# Refining a minibinder against bacteriohemerythrin

The target is bacteriohemerythrin from *Methylococcus capsulatus*: MALMTWTAAEFGTNVGFADDQHKTIFDMVNKLHDTAATGNRSEIGKQLDALIDYVVMHFKSEETEMQKKGYADFAAHKAEHDKLVGVCADLQKKFHAGEAEVNQDTTRFVRDWLVNHIPKVDKLYGPCLSA

The starting design is an 80-residue minibinder: DLEKFYKKLAKKFLKLIKKAKKKNPDFEESALNAAYSLAEKAFKEDNPKKAAIKLYQAMDFYAYALPNGKEEVIDLLKSQ

Backbone model:
């Protein structure tokens, strides 16, 4: 059973590009979760880098659209993005230096962040961005 | 010695995490679970360098999970 399953009822934002990018992130997290169990550091590192690069691009896409549409809570929303990006960048640096591990607890942390952020924070921009 | 030092620190840190997990949900529960798992592994780790790596990572998760988590970690370290 996959760690994450995207459904419109739970995760739909009414913003097409965001829904598509969220699905891609779920797939990348699911893949990393399974790979983390193998202990293959080379493959874990490749997938960690790809996931972080995609998440950074995804957040910029949302933030650009929020700014374009004048979304009132842009600053608060970006602050949540910036906090996660900082955690991910630090983890990435420490992992490649041999100073941190990426295991299934790491991917569960990312899952829980997404499960709370998308329905509670991203959905709020739906009316503005879809208008 | 360093092995005994990190085992004592891990044991104290495990108690701190356990106390925080009993509190109400104004924290990132998954980050506290990750902190706890790494701290347990650090306590069981005989190699002090490997124990320190696991403990640093556990402390990073704890600091993320709680509003004053970083200060609590600093206070714990100062008490050593």
């Amino acid at each position: 059973m996959a760690l994450m399953t995207w459904t419109a009822a739970e995760f739909g934002t009414n913003v097409g590009f965001a829904d598509d990018q969220h699905k891609t992130i779920f797939d990348m997290v699911n893949k990393l979760h399974d790979t983390a169990a193998t202990g293959n550091r080379s493959e874990i590192g490749k997938q960690l880098d790809a996931l972080i690069d995609y998440v950074v691009m995804h957040f910029k896409s949302e933030e650009t659209e929020m700014q374009k549409k004048g979304y009132a809570d842009f600053a608060a929303h970006k602050a949540e993005h910036d906090k996660l990006v900082g955690v991910c960048a630090d983890l990435q640096k420490k992992f490649h230096a041999g100073e941190a591990e990426v295991n299934q607890d790491t991917t569960r942390f990312v899952r829980d962040w997404l499960v709370n952020h998308i329905p509670k924070v991203d959905k709020l921009y739906g009316p503005c961005l879809s208008a | 010695d360093l092995e005994k030092f990190y085992k004592k620190l891990a044991k104290k840190f495990l108690k701190l995490i356990k106390k925080a997990k009993k509190k109400n949900p104004d924290f990132e529960e998954s980050a506290l679970n990750a902190a706890y798992s790494l701290a347990e592994k650090a306590f069981k780790e005989d190699n002090p360098k490997k124990a320190a790596i696991k403990l640093y990572q556990a402390m990073d998760f704890y600091a993320y999970a709680l509003p004053n988590g970083k200060e609590e970690v600093i206070d714990l370290l100062k008490s050593q």

The binder's second and third helices lie against a mostly helical site. Binder Ala31, Phe61 and Tyr64 gather around target Phe109, with Tyr64 also reaching target Lys83 and Val87, while binder Ser30 rests on target Asp112. Binder Ser37 hydrogen-bonds to target Asp105. In a target loop, Glu101 forms a salt bridge with binder Lys54 and a backbone hydrogen bond with binder Gln57. Binder Asp60 pairs with target Lys94, close to the like-charged target Asp90.

All structures and binding outcomes here are computer predictions, not measurements. Each candidate is built on the best design so far and compared with it.

## The hydrophobic patch and its surroundings

Taken together, Q57R and Y64M are predicted to disfavor binding. The model cannot place this binder reliably. Glutamine's bond to the target loop and tyrosine's packing are both at stake, so neither mutation can be singled out.

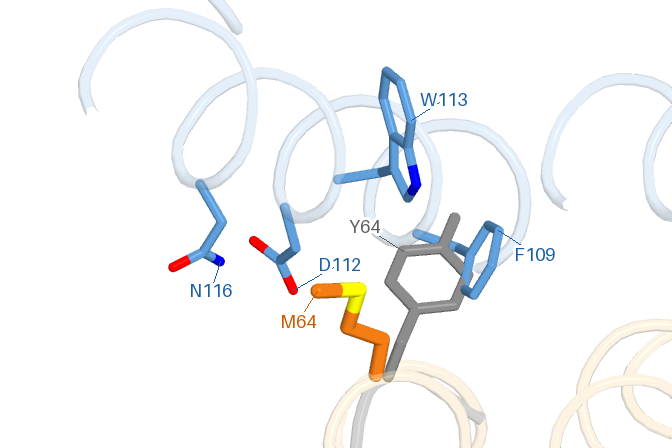
Y64M with the old binder laid onto the new pose, showing the old side chain in gray, the new in orange, and target Phe109, Asp112, Trp113 and Asn116 in blue. Here and below, any dashes link polar atoms that lie close in one sampled model; the discussion ignores those that don't recur across predictions.

If A34V and Q57N are made, binding is expected to be comparable. Valine, on helix 2, reaches target Phe109 where alanine has no steady contact. The shorter asparagine keeps the bond to target Glu101 and touches Ala100. The added contacts bring no net benefit, and neither mutation is kept.

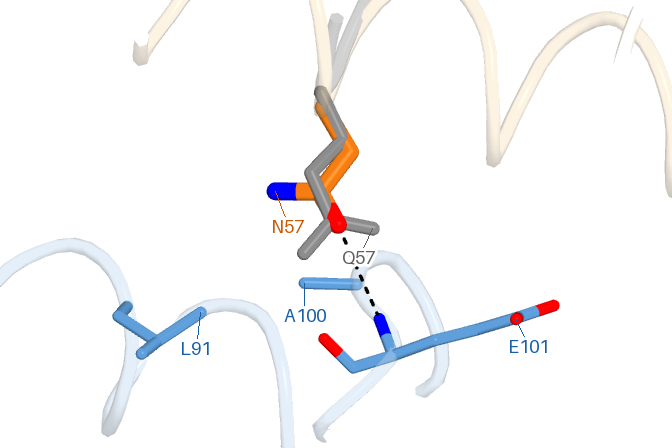
Q57N beside target Leu91, Ala100 and Glu101.

If you make Y64D, predicted binding goes down. A short, charged side chain replaces the ring lying on target Lys83, Val87 and Phe109, and no dependable pose emerges. Aspartate probably covers this patch poorly and is costly to remove from water.

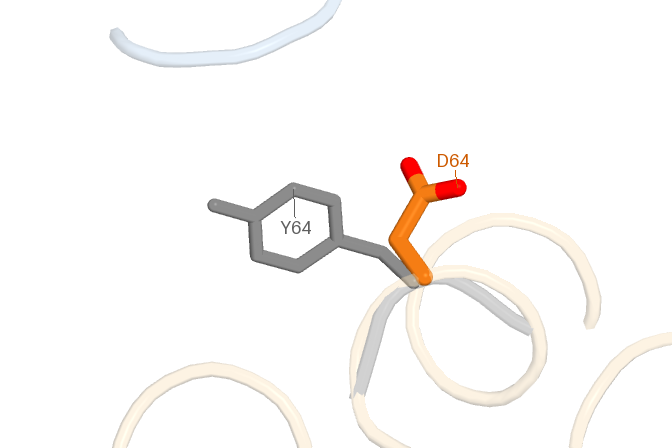
Y64D, with the old binder laid onto the new pose.

With S37T and F61M, the modelled binder holds the target less firmly. Threonine adds a branch where serine bonds to target Asp105, and flexible methionine replaces the ring against target Phe109. The placement is too uncertain to show which matters.

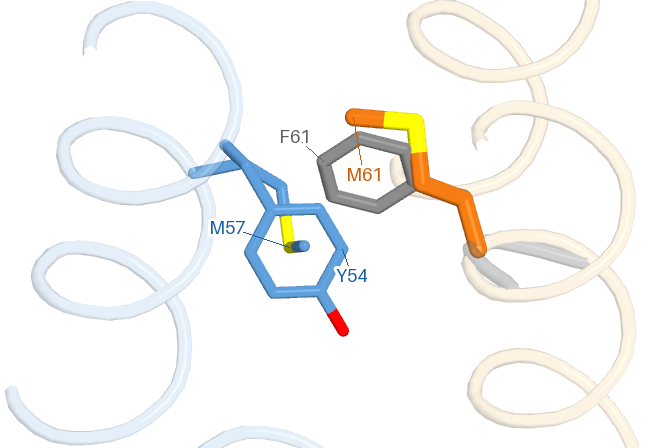
F61M with target Tyr54 and Met57, the old binder overlaid on the new pose.

As a pair, A31G and Y64F are predicted to favor binding strongly, and both are carried forward. Binder Phe64 keeps tyrosine's partners, adds target Trp113 and makes a backbone hydrogen bond with target Lys83. Gly31 only grazes target Phe109, but binder Ala34 now meets that ring, while binder Ser30 reaches Trp113 and Asn33 bonds to target Asp112. Shedding a methyl and a hydroxyl may let the helices settle closer, though the two effects cannot be separated.

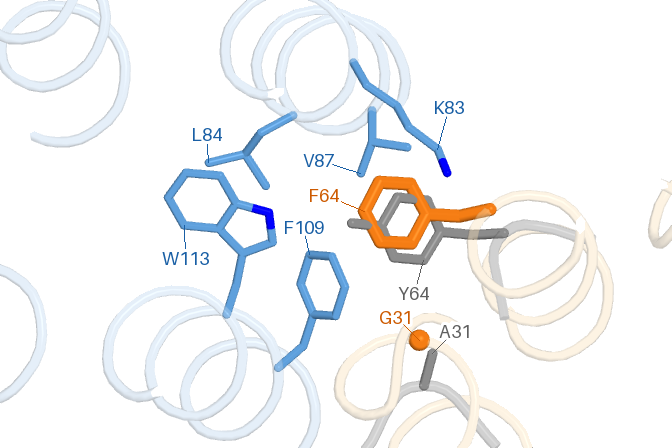
Y64F and A31G among target Lys83, Leu84, Val87, Phe109 and Trp113.

## The polar rim and the aromatic center

If K41H and P67K are made, binding is expected to be poorer. On helix 2, histidine trades lysine's salt bridge to target Asp105 for a hydrogen bond. Lys67 brushes target Lys83, binder Lys70 nears target Lys94, and the binder's Asn33 bond disappears. Charge repulsion or a binder loop loosened by losing proline could contribute.

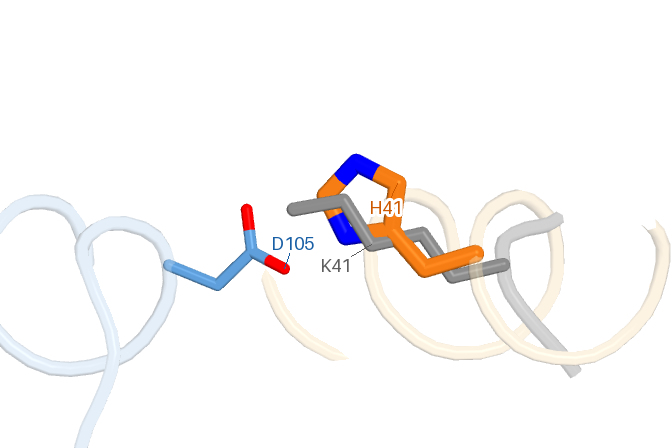
K41H beside target Asp105.

If you make S30M and D60Q, predicted binding falls sharply, and the binder has no convincing placement. Methionine may crowd the spot where serine fits against target Phe109, Asp112 and Trp113. Neutral glutamine would relieve repulsion from target Asp90 but forfeit the salt bridge to Lys94.

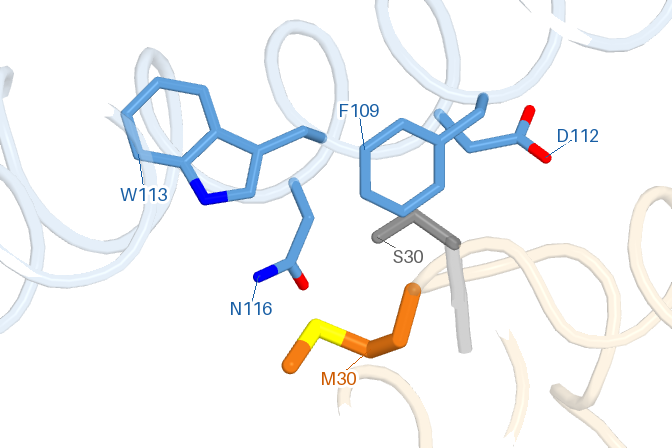
S30M with target Phe109, Asp112, Trp113 and Asn116.

With L38H and F64W, the computed hold on the target is weaker. His38 hydrogen-bonds to target Asn103 and Asp105, where leucine simply rests on Asp105. Trp64 reaches target Leu91 but leaves Lys83 and Trp113. The binder shifts and its Ser30 loses its packing, suggesting that the larger ring may not fit the earlier arrangement.

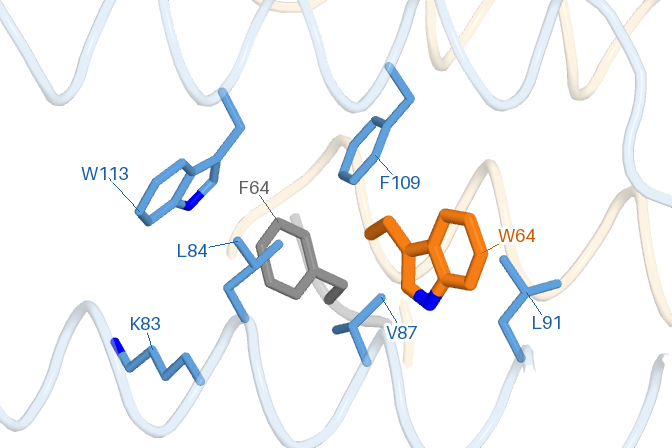
F64W among target Lys83, Leu84, Val87, Leu91, Phe109 and Trp113.

In combination, S37D and I53A appear in the model to disfavor binding heavily, leaving the pose unresolved. Aspartate puts a negative charge where serine bonds to target Asp105, inviting repulsion. Alanine removes most of the helix 3 side chain that leans on target Ala100. Either could be responsible.

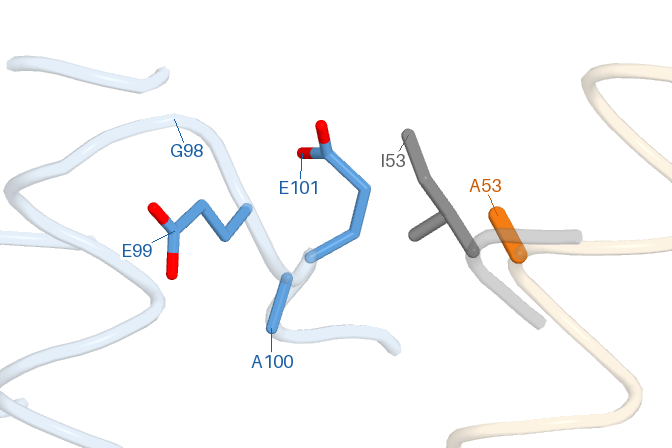
I53A beside target Gly98, Glu99, Ala100 and Glu101.

If F61N and F64I are made, binding is predicted to be much poorer. Both binder rings on target Phe109 are gone, and the model finds no trustworthy fit. A polar amide and a branched aliphatic group probably cannot replace their broad surfaces.

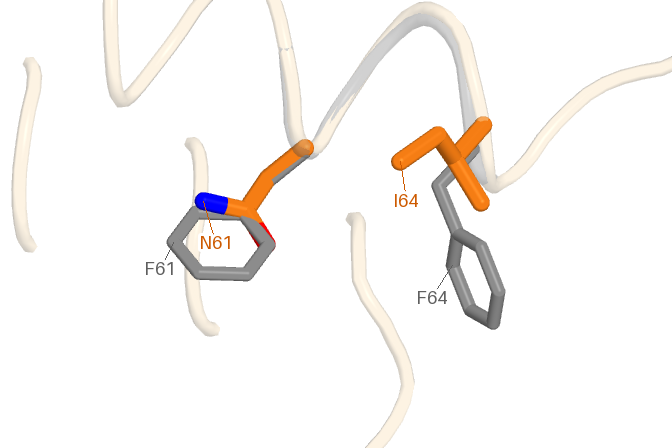
F64I and F61N, with the old binder laid onto the new pose.

## Target Asp105 and the neighboring loop

If you make L38F and K41H, predicted binding goes up, and this becomes the best design so far. Phe38 spans target Asn103 as well as Asp105, while His41 replaces the salt bridge to Asp105 with a hydrogen bond. Binder Lys54 gains packing and a salt bridge with target Glu101, and binder Ser37 now touches Asp105 without bonding to it. K41H has also appeared in a losing pair, so its own effect is unclear.

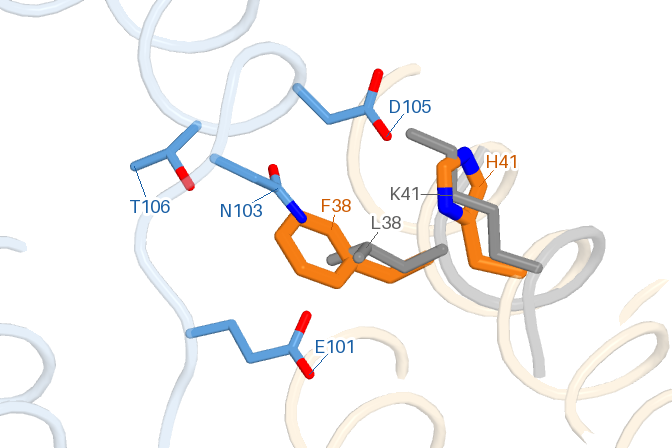
L38F and K41H with target Glu101, Asn103, Asp105 and Thr106.

With Q57P, the modelled binder probably holds the target less firmly. Proline still touches target Ala100 but loses glutamine's hydrogen bond to the Glu101 backbone, and it may strain helix 3. A new backbone bond between binder Ile53 and target Glu101 does not seem to compensate.

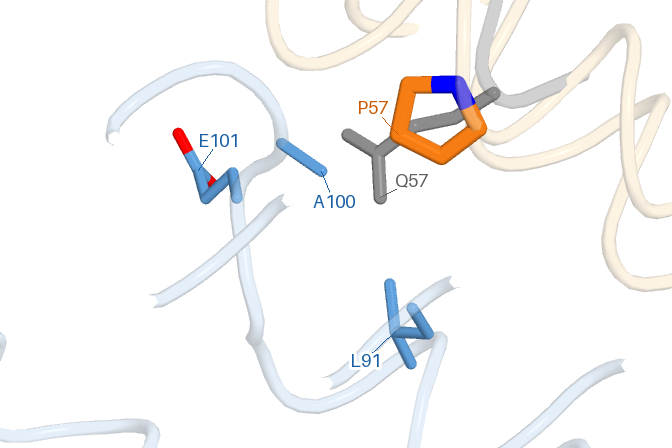
Q57P beside target Leu91, Ala100 and Glu101.

Taken on its own, I53R is predicted to disfavor binding. Arginine gives up isoleucine's contact with target Ala100 to lie along Glu99 and form a salt bridge with Glu101. An exposed charge pair competes with water and may be worth less than the nonpolar packing it replaces.

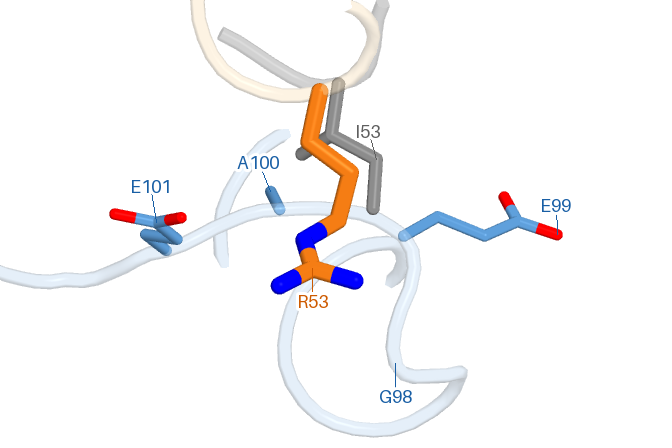
I53R beside target Gly98, Glu99, Ala100 and Glu101.

If S37A is made, binding is expected to be better, and the mutation is kept. Alanine sits against target Asp105 just as serine does, and binder Lys54 loses its salt bridge, so the contacts do not explain the gain. Serine's hydroxyl no longer bonds to Asp105 in this background, and replacing it may lower the cost of burial while steadying the helix.

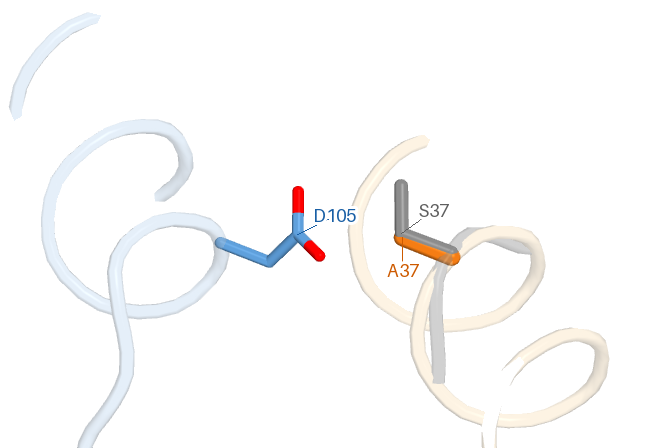
S37A beside target Asp105.

If you make A34V and F38L, computed binding drops steeply, with no reliable pose. Valine adds bulk against target Phe109, and leucine removes the ring covering target Asn103 and Asp105. Valine is tolerated in an earlier pair, but there it replaces an alanine with no steady target contact.

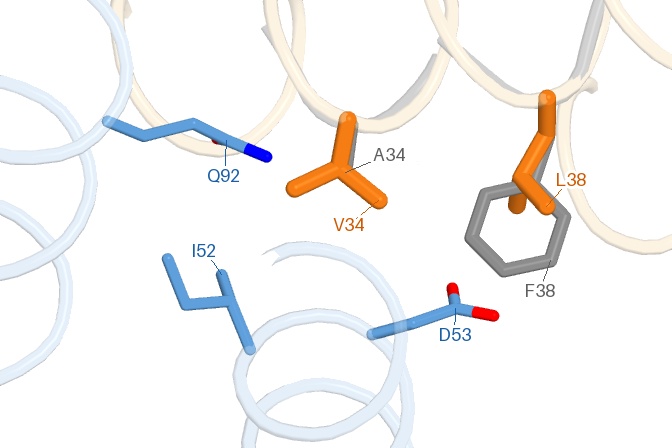
F38L and A34V with target Ile52, Asp53 and Gln92, the old binder overlaid on the new pose.

With F38L alone, the binder is predicted to hold the target far less firmly. Leucine keeps target Asp105 but misses Asn103, and binder Lys54 comes away from target Glu101. New links from binder Glu28 to target Asn116 and Lys120 do not make up for it. This single reversal isolates the value of Phe38 in this background, probably because its flat ring covers more of the target.

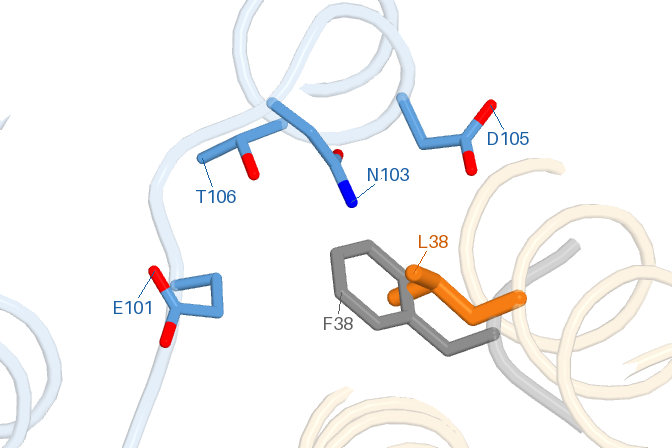
F38L with target Glu101, Asn103, Asp105 and Thr106.

Taken together, I53Y and K54H are predicted to disfavor binding strongly. Tyrosine retains target Glu99 but loses Ala100, while histidine touches target Glu101 as lysine does, though with less positive charge. Farther away, binder Ser30 and Phe64 both lose target Trp113, suggesting that changes at the loop can disturb the hydrophobic patch.

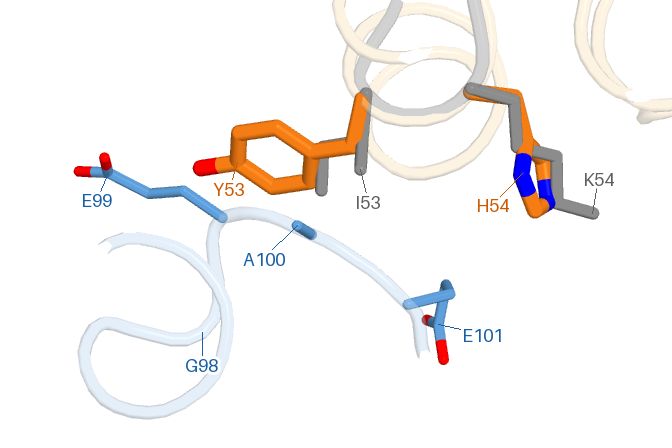
I53Y and K54H beside target Gly98, Glu99, Ala100 and Glu101.

If H41K and F61H are made, binding is expected to be much poorer, and the binder's position becomes uncertain. Lysine replaces histidine's hydrogen bond to target Asp105 with a side chain that earlier designs accommodate. Suspicion therefore falls on the more polar ring at position 61, facing target Phe109, although the pair does not prove it.

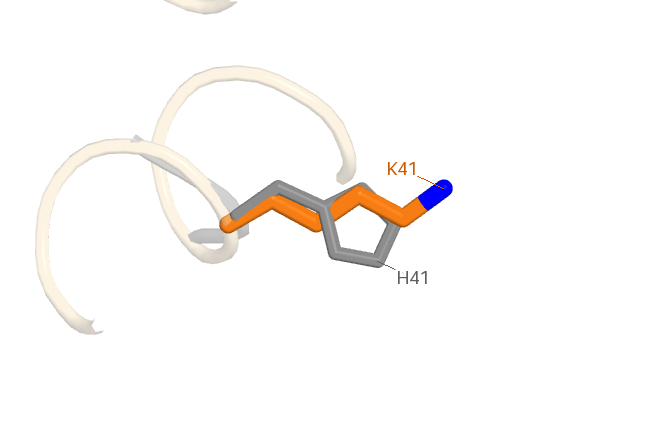
H41K, with the old binder laid onto the new pose.

## The whole interface

The best design overall carries A31G, S37A, L38F, K41H and Y64F. It has a confidently modelled interface and is predicted to bind far better than the start.

Its sequence is: DLEKFYKKLAKKFLKLIKKAKKKNPDFEESGLNAAYAFAEHAFKEDNPKKAAIKLYQAMDFYAFALPNGKEEVIDLLKSQ

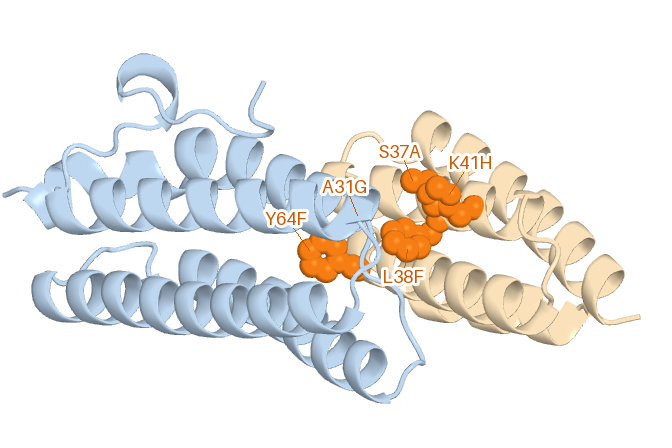
The final complex, with the target pale blue, the binder pale orange and the side chains that differ from the start as orange spheres.

The predictions favor phenylalanines at binder positions 61 and 64, the first against target Phe109 and the second spanning target Lys83, Val87, Phe109 and Trp113. Small residues at binder positions 30, 31 and 34 accompany them. Around target Asp105, they favor alanine at 37 and phenylalanine at 38, each supported by a single mutation, with binder His41 supplying a hydrogen bond.

Along the target loop, the preferred binder has Ile53 on target Ala100, Lys54 against target Glu101, and an amide at 57 that bonds to the Glu101 backbone. Binder Asp60 keeps its salt bridge to target Lys94.

The predictions argue against aspartate at 64, arginine at 53, leucine at 38 and probably proline at 57. Paired mutations also caution, less directly, against tryptophan at 64, replacing Phe61, bulk at 30 and an acid facing target Asp105. On this charged surface, well-fitted nonpolar side chains tend to fare better in the model than added hydrogen bonds or salt bridges.